Client: My target is an AbfB domain-containing protein from Paenibacillus, or perhaps just one domain of it, and my binder is a nanobody. Both are numbered sequentially along the chains shown.
Target sequence: MDANVSPVLDSQFRVVPGLASSTGISLESVNYPGYFLKRNSSNKIVLEAYADTAAYKGDATFLSSPGWADSSKISLQSYSQTGYYIRHYDYVLQLDTINASSSSTVRSDATFGRTNF
Starting nanobody: QVQLVESGGGLVQAGGSLRLSCAASRSISSFLIIGWYRQAPGKQRELVADIFGNGVTVYADSVKGRFTIARDNAKNTAYLQMNSLKPEDTAVYYCNALDFGGGLEELWGQGTQVTVSS

Backbone model:
Amino acid sequence: MDANVSPVLDSQFRVVPGLASSTGISLESVNYPGYFLKRNSSNKIVLEAYADTAAYKGDATFLSSPGWADSSKISLQSYSQTGYYIRHYDYVLQLDTINASSSSTVRSDATFGRTNF
Amino acid sequence: QVQLVESGGGLVQAGGSLRLSCAASRSISSFLIIGWYRQAPGKQRELVADIFGNGVTVYADSVKGRFTIARDNAKNTAYLQMNSLKPEDTAVYYCNALDFGGGLEELWGQGTQVTVSS
């Protein structure tokens, strides 16, 4: 699996119970069962085969949060890095700190539809 | 199919309080969002309050400071505490959830009437 593949969240992944916490979610590849989206050490979101470690499970778990550009939508907060959110950047997904001072572009890039993320 | 059942509605005088409950037929840990909408006669259904998986809450401006949403995963229930009620709060209140347990599905309860008299 190419670790730099930019995922399409609405049709190529299934939402499953979070590997580190049942209050969160993990995103399992439809095309590669047993592979999950997770952060790597550079805070890029990559697809990697399941590993039964606390680090992998935490890095592959996300919490739903009000959308930063539209609170009726969803942003995905990292379980392992509080205050970090999944966002689009340069055709890939990564984690960034996001807050009320973040630009409208950053907030929009971190906001996903309710049924298509 | 997950069922959402509201309770706690009724008639109350202005300035009073009510606590609505939304009981789910199974674990609510798979609910990315759970919350409350309301609809008054002749009006469109509107968001009242949501609570997300990370615990952050969103409220309609008209209820901020008066209403509080909470979820209790152990009891598979969400609550809406409504204080300082006004006649304008009169509506049918619907529990709503976004559940990933059957593929991202939006769920609605059947509603409970809240009537605030002056």
What is this target, and where does the nanobody sit?

Consultant: AbfB domains are best known as sugar-binding modules of arabinose-releasing enzymes. The modelled site mixes strands and loops. It has greasy residues (Val15, Val16, Pro17, Ile25, Leu63, Ile74, Phe117), a polar stretch around Ser64 and Ser65, and a positive charge at Arg114.

In the nanobody, CDR2 lies along the serines: Phe52 packs on target Ser64, Ser65 and Pro66, while Gly53 and Asn54 hydrogen-bond there. CDR1 places Leu32 on Ser64 and Phe117. In CDR3, Phe100 covers Val15 to Pro17 and Ile25, and Leu104 covers Val15, Thr115 and Phe117. Asp50 and Glu106 form salt bridges with Arg114. The structures are computed, and every verdict on binding is likewise a prediction, derived from scoring a modelled interface, not a measurement.

Client: The first mutant has two changes: aspartate 50 to glutamate in CDR2 and leucine 104 to tyrosine in CDR3. How does it compare with the parent?

Consultant: It is disfavored by the calculation, so the parent stays. Glu50 keeps the salt bridge with target Arg114. Tyr104 gains side-chain hydrogen bonds to the backbone of Arg114 and Thr115 but gives up Val15, and Glu106 loses its own salt bridge. Perhaps the new polar bonds don't repay the lost contacts; the two changes can't be separated.

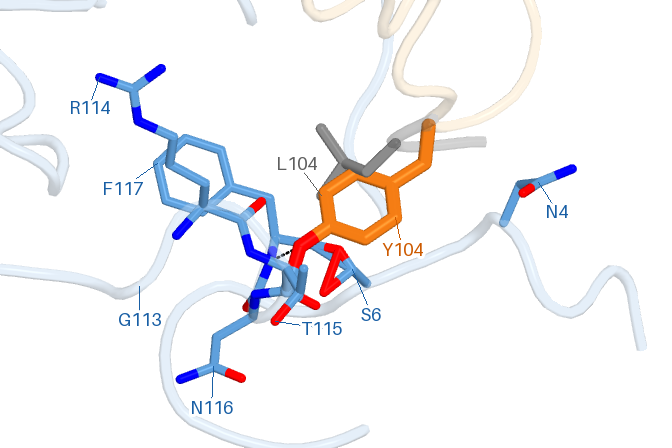
Leucine 104 to tyrosine, with the old side chain gray, the new one orange and target residues, including Arg114, Thr115 and Phe117, blue. The close-ups each come from a single predicted structure, whose polar contacts are dashed; the text goes by what most predictions agree on, which may be fewer bonds.

Client: Next, two CDR3 changes: asparagine 96 to glutamine and phenylalanine 100 to tyrosine.

Consultant: This mutant outperforms the parent in silico and replaces it. Asn96 hardly reached target Arg114, whereas Gln96 hydrogen-bonds to it, plausibly because its side chain is longer. Tyr100 keeps the packing of Phe100 on Val15, Val16, Pro17 and Ile25. Glu106 loses its salt bridge, evidently a tolerable cost. The gain belongs to the pair.

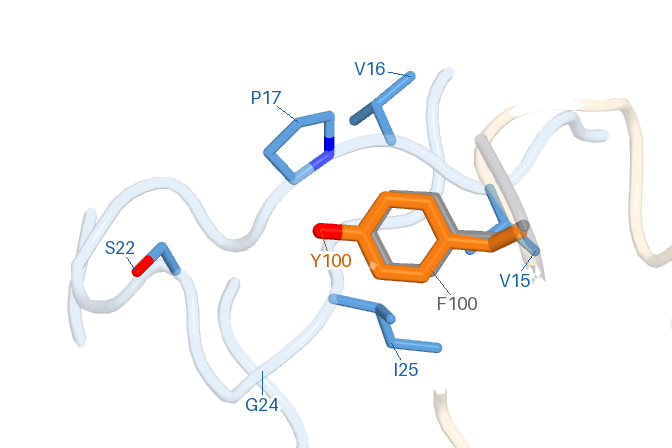
Phenylalanine 100 to tyrosine, beside target Val15, Val16, Pro17 and Ile25.

Client: Now three changes: aspartate 50 to asparagine, phenylalanine 52 to isoleucine and tyrosine 100 to tryptophan.

Consultant: Predicted affinity decreases sharply, and the parent stands. The model can't place this mutant reliably, so only the old contacts are informative: Asp50 paired with target Arg114, Phe52 packed on Ser64 to Pro66, and Tyr100 covered the Val15 to Pro17 stretch. Asparagine has no charge to offer Arg114, which may contribute, but no single change can be blamed.

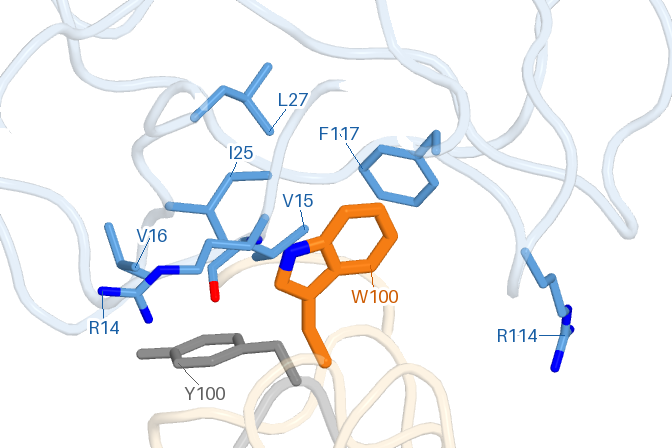
Tyrosine 100 to tryptophan, laid onto the earlier design's pose near target Val15, Val16 and Ile25.

Client: What about phenylalanine 52 to histidine, tyrosine 100 to methionine and leucine 104 to tryptophan?

Consultant: Predicted to be very harmful; the parent is kept. All three positions held packing contacts: residue 52 on target Ser64 to Pro66, residue 100 on Val15 to Pro17 and Ile25, and residue 104 on Val15, Thr115 and Phe117. With no dependable pose, we can't say which contacts survive. Disturbing three packing positions together may simply be too much.

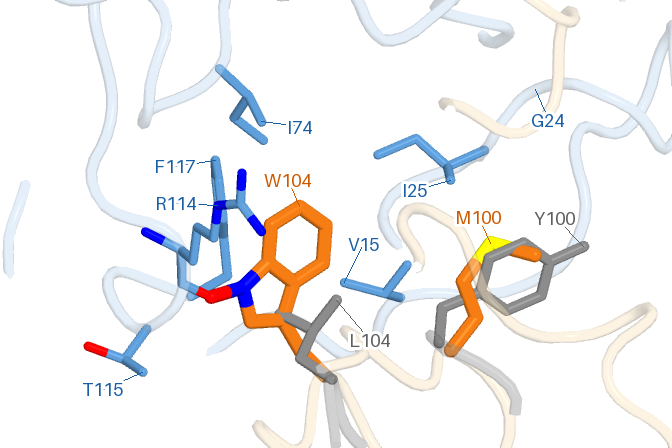
Leucine 104 to tryptophan and tyrosine 100 to methionine, near target Val15, Ile25, Thr115 and Phe117.

Client: And glycine 53 to leucine, with tyrosine 100 to leucine and leucine 104 to tryptophan?

Consultant: The modelled interface deteriorates badly, and the parent remains. Gly53, in CDR2, met target Ser64 through backbone hydrogen bonds alone. Leucine puts a bulky, greasy side chain at that polar spot, a likely handicap. The CDR3 changes also alter packing positions, so the blame is shared, and the mutant's own contacts are uncertain.

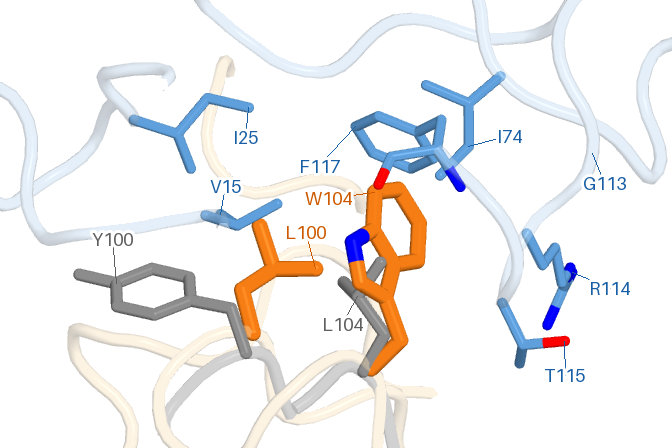
Leucine 104 to tryptophan and tyrosine 100 to leucine, laid onto the earlier design's pose near target Val15, Ile25 and Phe117.

Client: Consider leucine 32 to phenylalanine in CDR1 with glutamine 96 to glutamate in CDR3.

Consultant: Strongly disfavored by the calculation; the parent is unchanged. Leu32 packed on target Ser64 and Phe117, and Gln96 hydrogen-bonded to Arg114. A negative glutamate should, if anything, suit that arginine, so the known contacts don't explain the drop. The mutant has no trustworthy pose, and neither change is isolated.

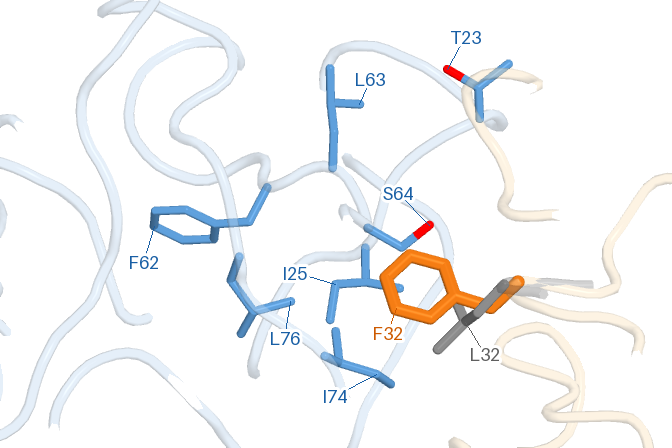
Leucine 32 to phenylalanine, near target Ile25, Leu63, Ser64 and Ile74.

Client: A single change now: phenylalanine 52 to glutamate.

Consultant: It underperforms by a wide margin in silico, and the parent holds. Here the effect is isolated. Phe52 packs on target Ser64, Ser65 and Pro66; glutamate swaps that aromatic ring for a charged, flexible chain, which probably can't replace the packing. The model finds no settled arrangement for it.

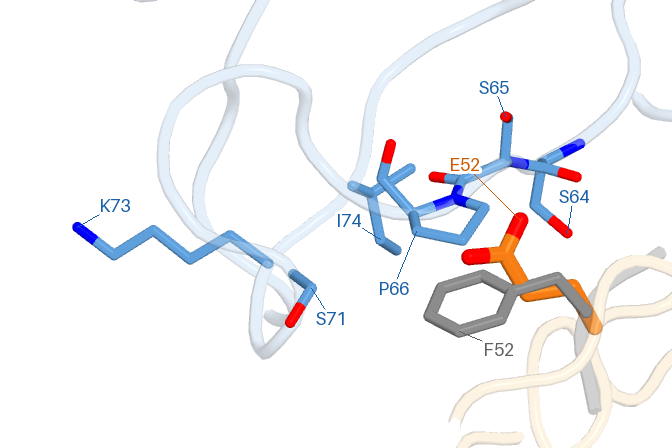
Phenylalanine 52 to glutamate, laid onto the earlier design's pose near target Ser64, Ser65 and Pro66.

Client: Another single change: glycine 53 to serine.

Consultant: Predicted affinity increases, and this mutant becomes the parent. The backbone hydrogen bond to target Ser64 remains, and the new side chain adds hydrogen bonds to Ser64 and to the backbone of Thr23. A small hydroxyl plausibly suits this polar spot. Tyr100 also gains a bond to the backbone of Ser22, while Ile33 loses its packing on Ile74.

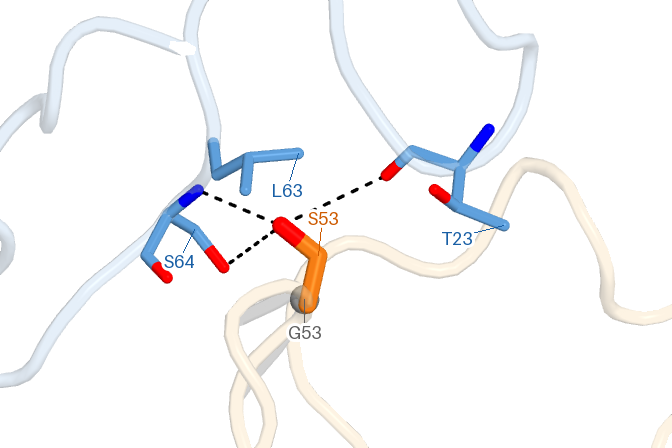
Glycine 53 to serine, beside target Thr23, Leu63 and Ser64.

Client: Next come serine 30 to threonine and leucine 32 to phenylalanine in CDR1, plus tyrosine 100 to isoleucine in CDR3.

Consultant: The modelled interface improves, and the trio is carried forward. Phe32 keeps its backbone bond to target Ser64 and spreads over Gly24, Ile25, Leu63, Ile74, Leu76 and Phe117, probably because its ring is larger and suits greasy neighbors. Ile100 leaves Val15 and the Ser22 bond but picks up Thr23 and Gly24, still touching Pro17 and Ile25. Thr30 only grazes Ser22. The credit is joint.

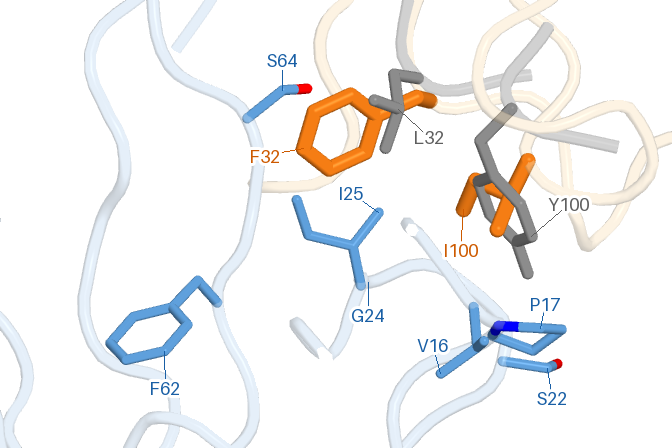
Leucine 32 to phenylalanine and tyrosine 100 to isoleucine, near target Pro17, Gly24, Ile25 and Ser64.

Client: How about threonine 30 to histidine and phenylalanine 52 to methionine?

Consultant: Predicted to be very harmful, so the parent stays. Thr30 had little contact to lose, whereas Phe52 packed on target Ser64 to Pro66. Methionine is greasy but not aromatic, which may matter. Still, histidine came along with it, and the mutant's pose is unreliable.

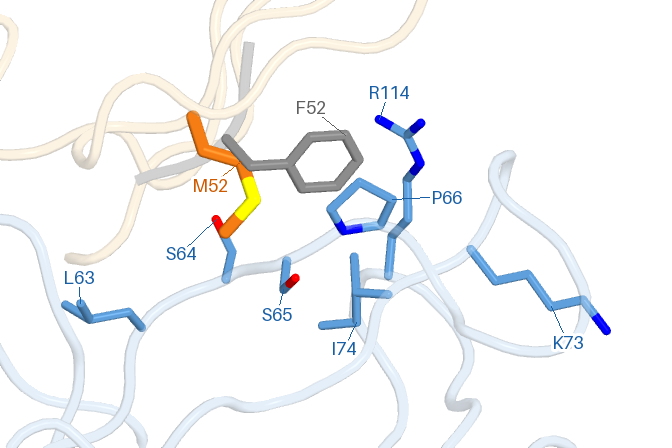
Phenylalanine 52 to methionine, laid onto the earlier design's pose near target Ser64, Ser65 and Pro66.

Client: And phenylalanine 52 to leucine with leucine 104 to threonine?

Consultant: Predicted affinity falls steeply; the parent is retained. Leu104 packed on target Val15, Thr115 and Phe117, and threonine is smaller and more polar, a poor-looking substitute there. Leucine at 52 also gives up the ring. Either change could be responsible, and no firm pose exists to decide between them.

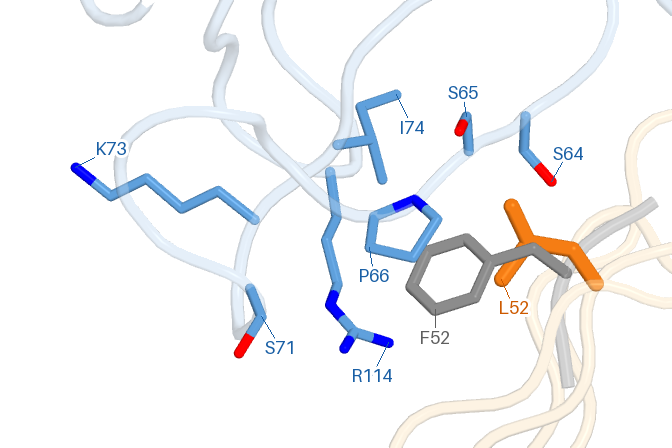
Phenylalanine 52 to leucine, laid onto the earlier design's pose near target Ser64, Ser65 and Pro66.

Client: Three changes: phenylalanine 32 to valine, isoleucine 33 to threonine and leucine 98 to alanine.

Consultant: The calculation disfavors it heavily, leaving the parent in place. Phe32 covered a broad greasy patch on the target, Ile33 packed on Ile74 and Arg114, and Leu98 packed on Arg114. Every replacement is smaller, so lost packing is the likely reason, though the new contacts can't be read with confidence.

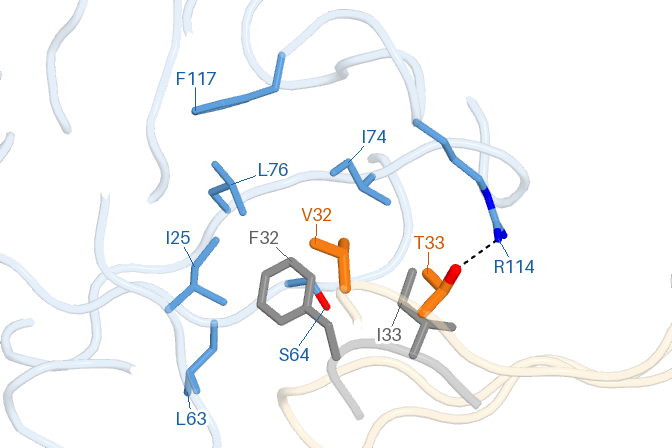
Phenylalanine 32 to valine and isoleucine 33 to threonine, near target Ile25, Leu63, Ile74 and Arg114.

Client: Isoleucine 100 to leucine, alone?

Consultant: Much worse than the parent in silico, so isoleucine remains. Ile100 packs on target Pro17, Thr23, Gly24 and Ile25. Leucine has the same atoms in a different branching pattern, so side-chain shape may be what counts. The contacts can't confirm it, because leucine's placement is unclear.

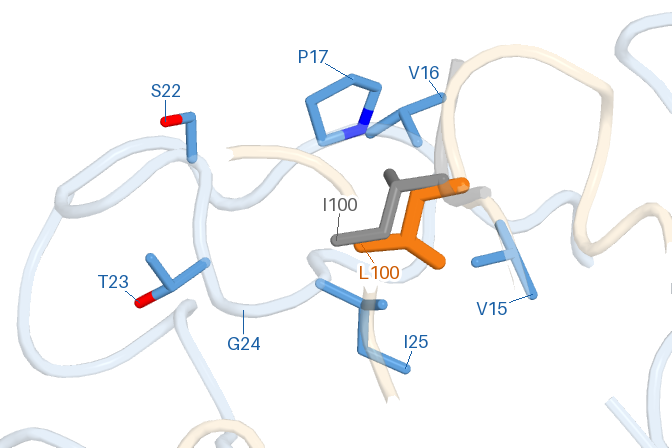
Isoleucine 100 to leucine, near target Pro17, Thr23, Gly24 and Ile25.

Client: Now phenylalanine 52 to tyrosine, serine 53 to histidine and glutamine 96 to tryptophan.

Consultant: A strongly harmful combination by prediction; the parent stands. Ser53 made side-chain hydrogen bonds to target Ser64 and the backbone of Thr23, and histidine is far bulkier, perhaps too large for that spot. Gln96 now only brushes Arg114, so it had less to lose. The three effects can't be untangled, and the pose is doubtful.

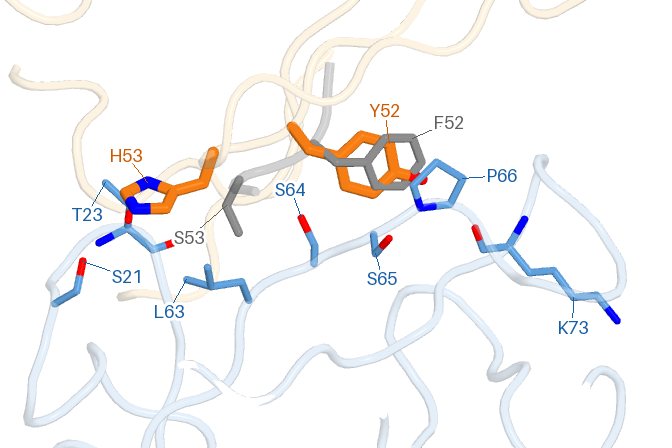
Serine 53 to histidine and phenylalanine 52 to tyrosine, laid onto the earlier design's pose near target Thr23, Ser64 and Ser65.

Client: Try phenylalanine 32 to isoleucine, aspartate 50 to glutamate and serine 53 to asparagine.

Consultant: The modelled interface deteriorates greatly, and the parent is kept. This time the contacts are readable. Glu50 keeps its salt bridge with target Arg114, and Asn53 keeps its hydrogen bonds, though its packing moves from Thr23 to Leu63 and Ser64. Ile32 retains only Ile25 and Ser64 from the broad patch under Phe32. That shrinkage is the clearest loss, and a smaller side chain would account for it, but the changes came together.

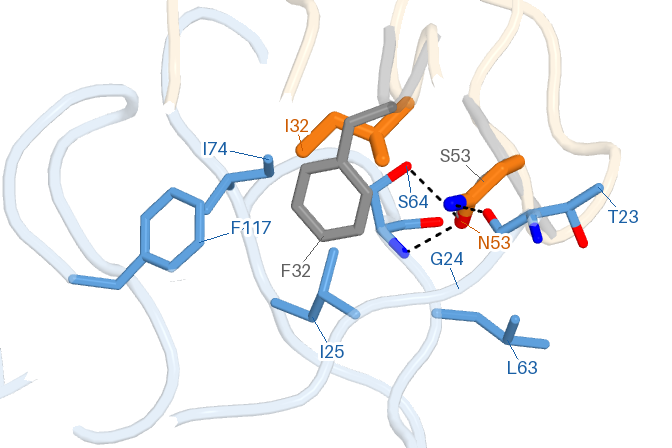
Phenylalanine 32 to isoleucine and serine 53 to asparagine, near target Thr23, Ile25, Leu63 and Ser64.

Client: Serine 53 to threonine, with leucine 104 to phenylalanine?

Consultant: It underperforms badly in silico; the parent survives. Yet Thr53 preserves the contacts of Ser53, and Phe104 still packs on target Val15, Thr115 and Phe117. The only listed loss is Ile100's touch on Gly24. These contacts don't explain so large a drop.

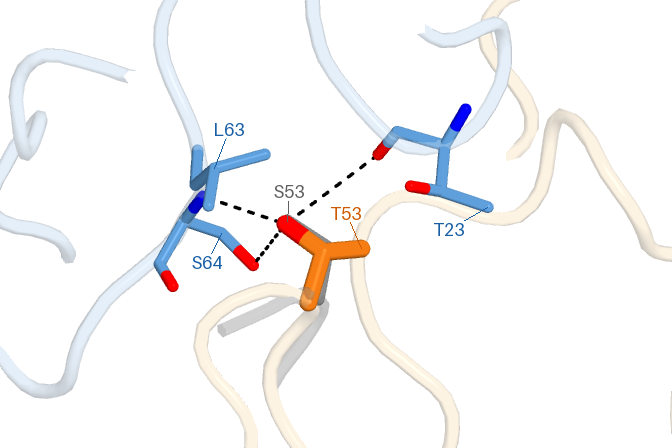
Serine 53 to threonine, beside target Thr23, Leu63 and Ser64.

Client: And phenylalanine 32 to tyrosine with phenylalanine 52 to tyrosine?

Consultant: Predicted affinity drops markedly, and the parent is unchanged. Each change keeps the ring but adds a hydroxyl. That polar group may sit poorly where Phe32 meets target Ile25, Leu63 and Ile74, or where Phe52 meets Pro66. With no reliable pose, neither can be singled out.

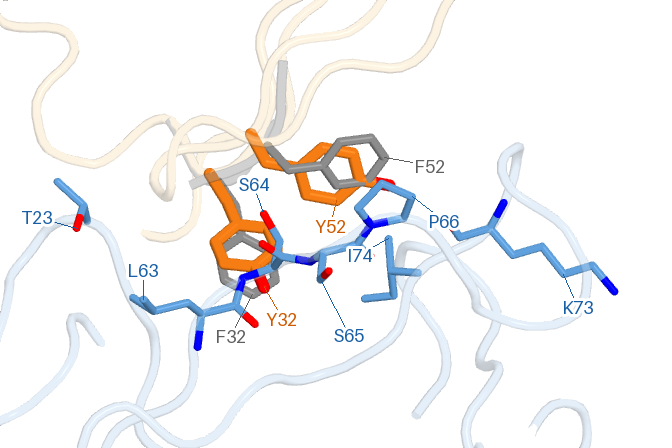
Phenylalanine 32 to tyrosine and phenylalanine 52 to tyrosine, laid onto the earlier design's pose near target Leu63, Ser64, Pro66 and Ile74.

Client: So which design leads overall?

Consultant: The parent with threonine 30, phenylalanine 32, serine 53, glutamine 96 and isoleucine 100, which is predicted to be far better than the start.
Best design: QVQLVESGGGLVQAGGSLRLSCAASRSISTFFIIGWYRQAPGKQRELVADIFSNGVTVYADSVKGRFTIARDNAKNTAYLQMNSLKPEDTAVYYCQALDIGGGLEELWGQGTQVTVSS

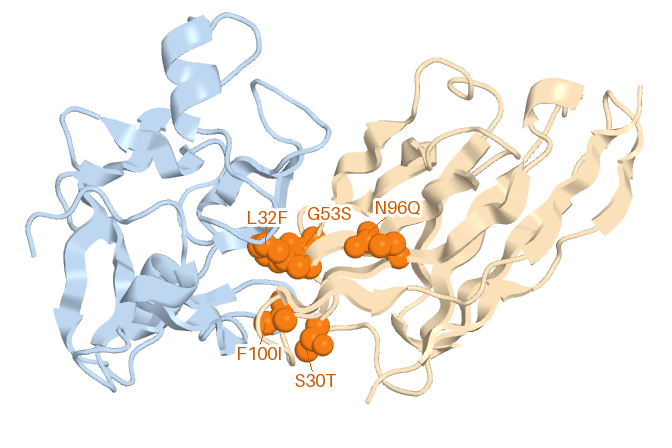
The whole complex, target pale blue and nanobody pale orange, with the side chains that differ from the start as orange spheres.

Client: What does this target want from a binder?

Consultant: The predictions favor an aromatic, purely greasy residue at 52, against target Ser64 to Pro66. Every replacement tried there fares far worse, though only glutamate was tested alone. At 32, phenylalanine best covers the patch from Ile25 to Phe117; valine, isoleucine and tyrosine all appear in losing mutants, and phenylalanine itself lost when paired with glutamate 96.

Position 53 favors a small hydroxyl: serine's gain over glycine is isolated, while leucine, histidine, asparagine and threonine lost only in company. At 100, isoleucine is preferred, and leucine alone is a large step down. Tyrosine served well earlier, so shape and surroundings both seem to matter.

Keep leucine at 104, since no mutant altering it gains, and keep aspartate at 50 facing Arg114, since glutamate preserves the salt bridge but has appeared only in losing mutants. Ile33 and Leu98 also pack near Arg114 and look worth keeping, on thinner evidence. Above all, avoid charge at 52 and bulk at 53, and don't assume that preserved contacts mean preserved predicted affinity.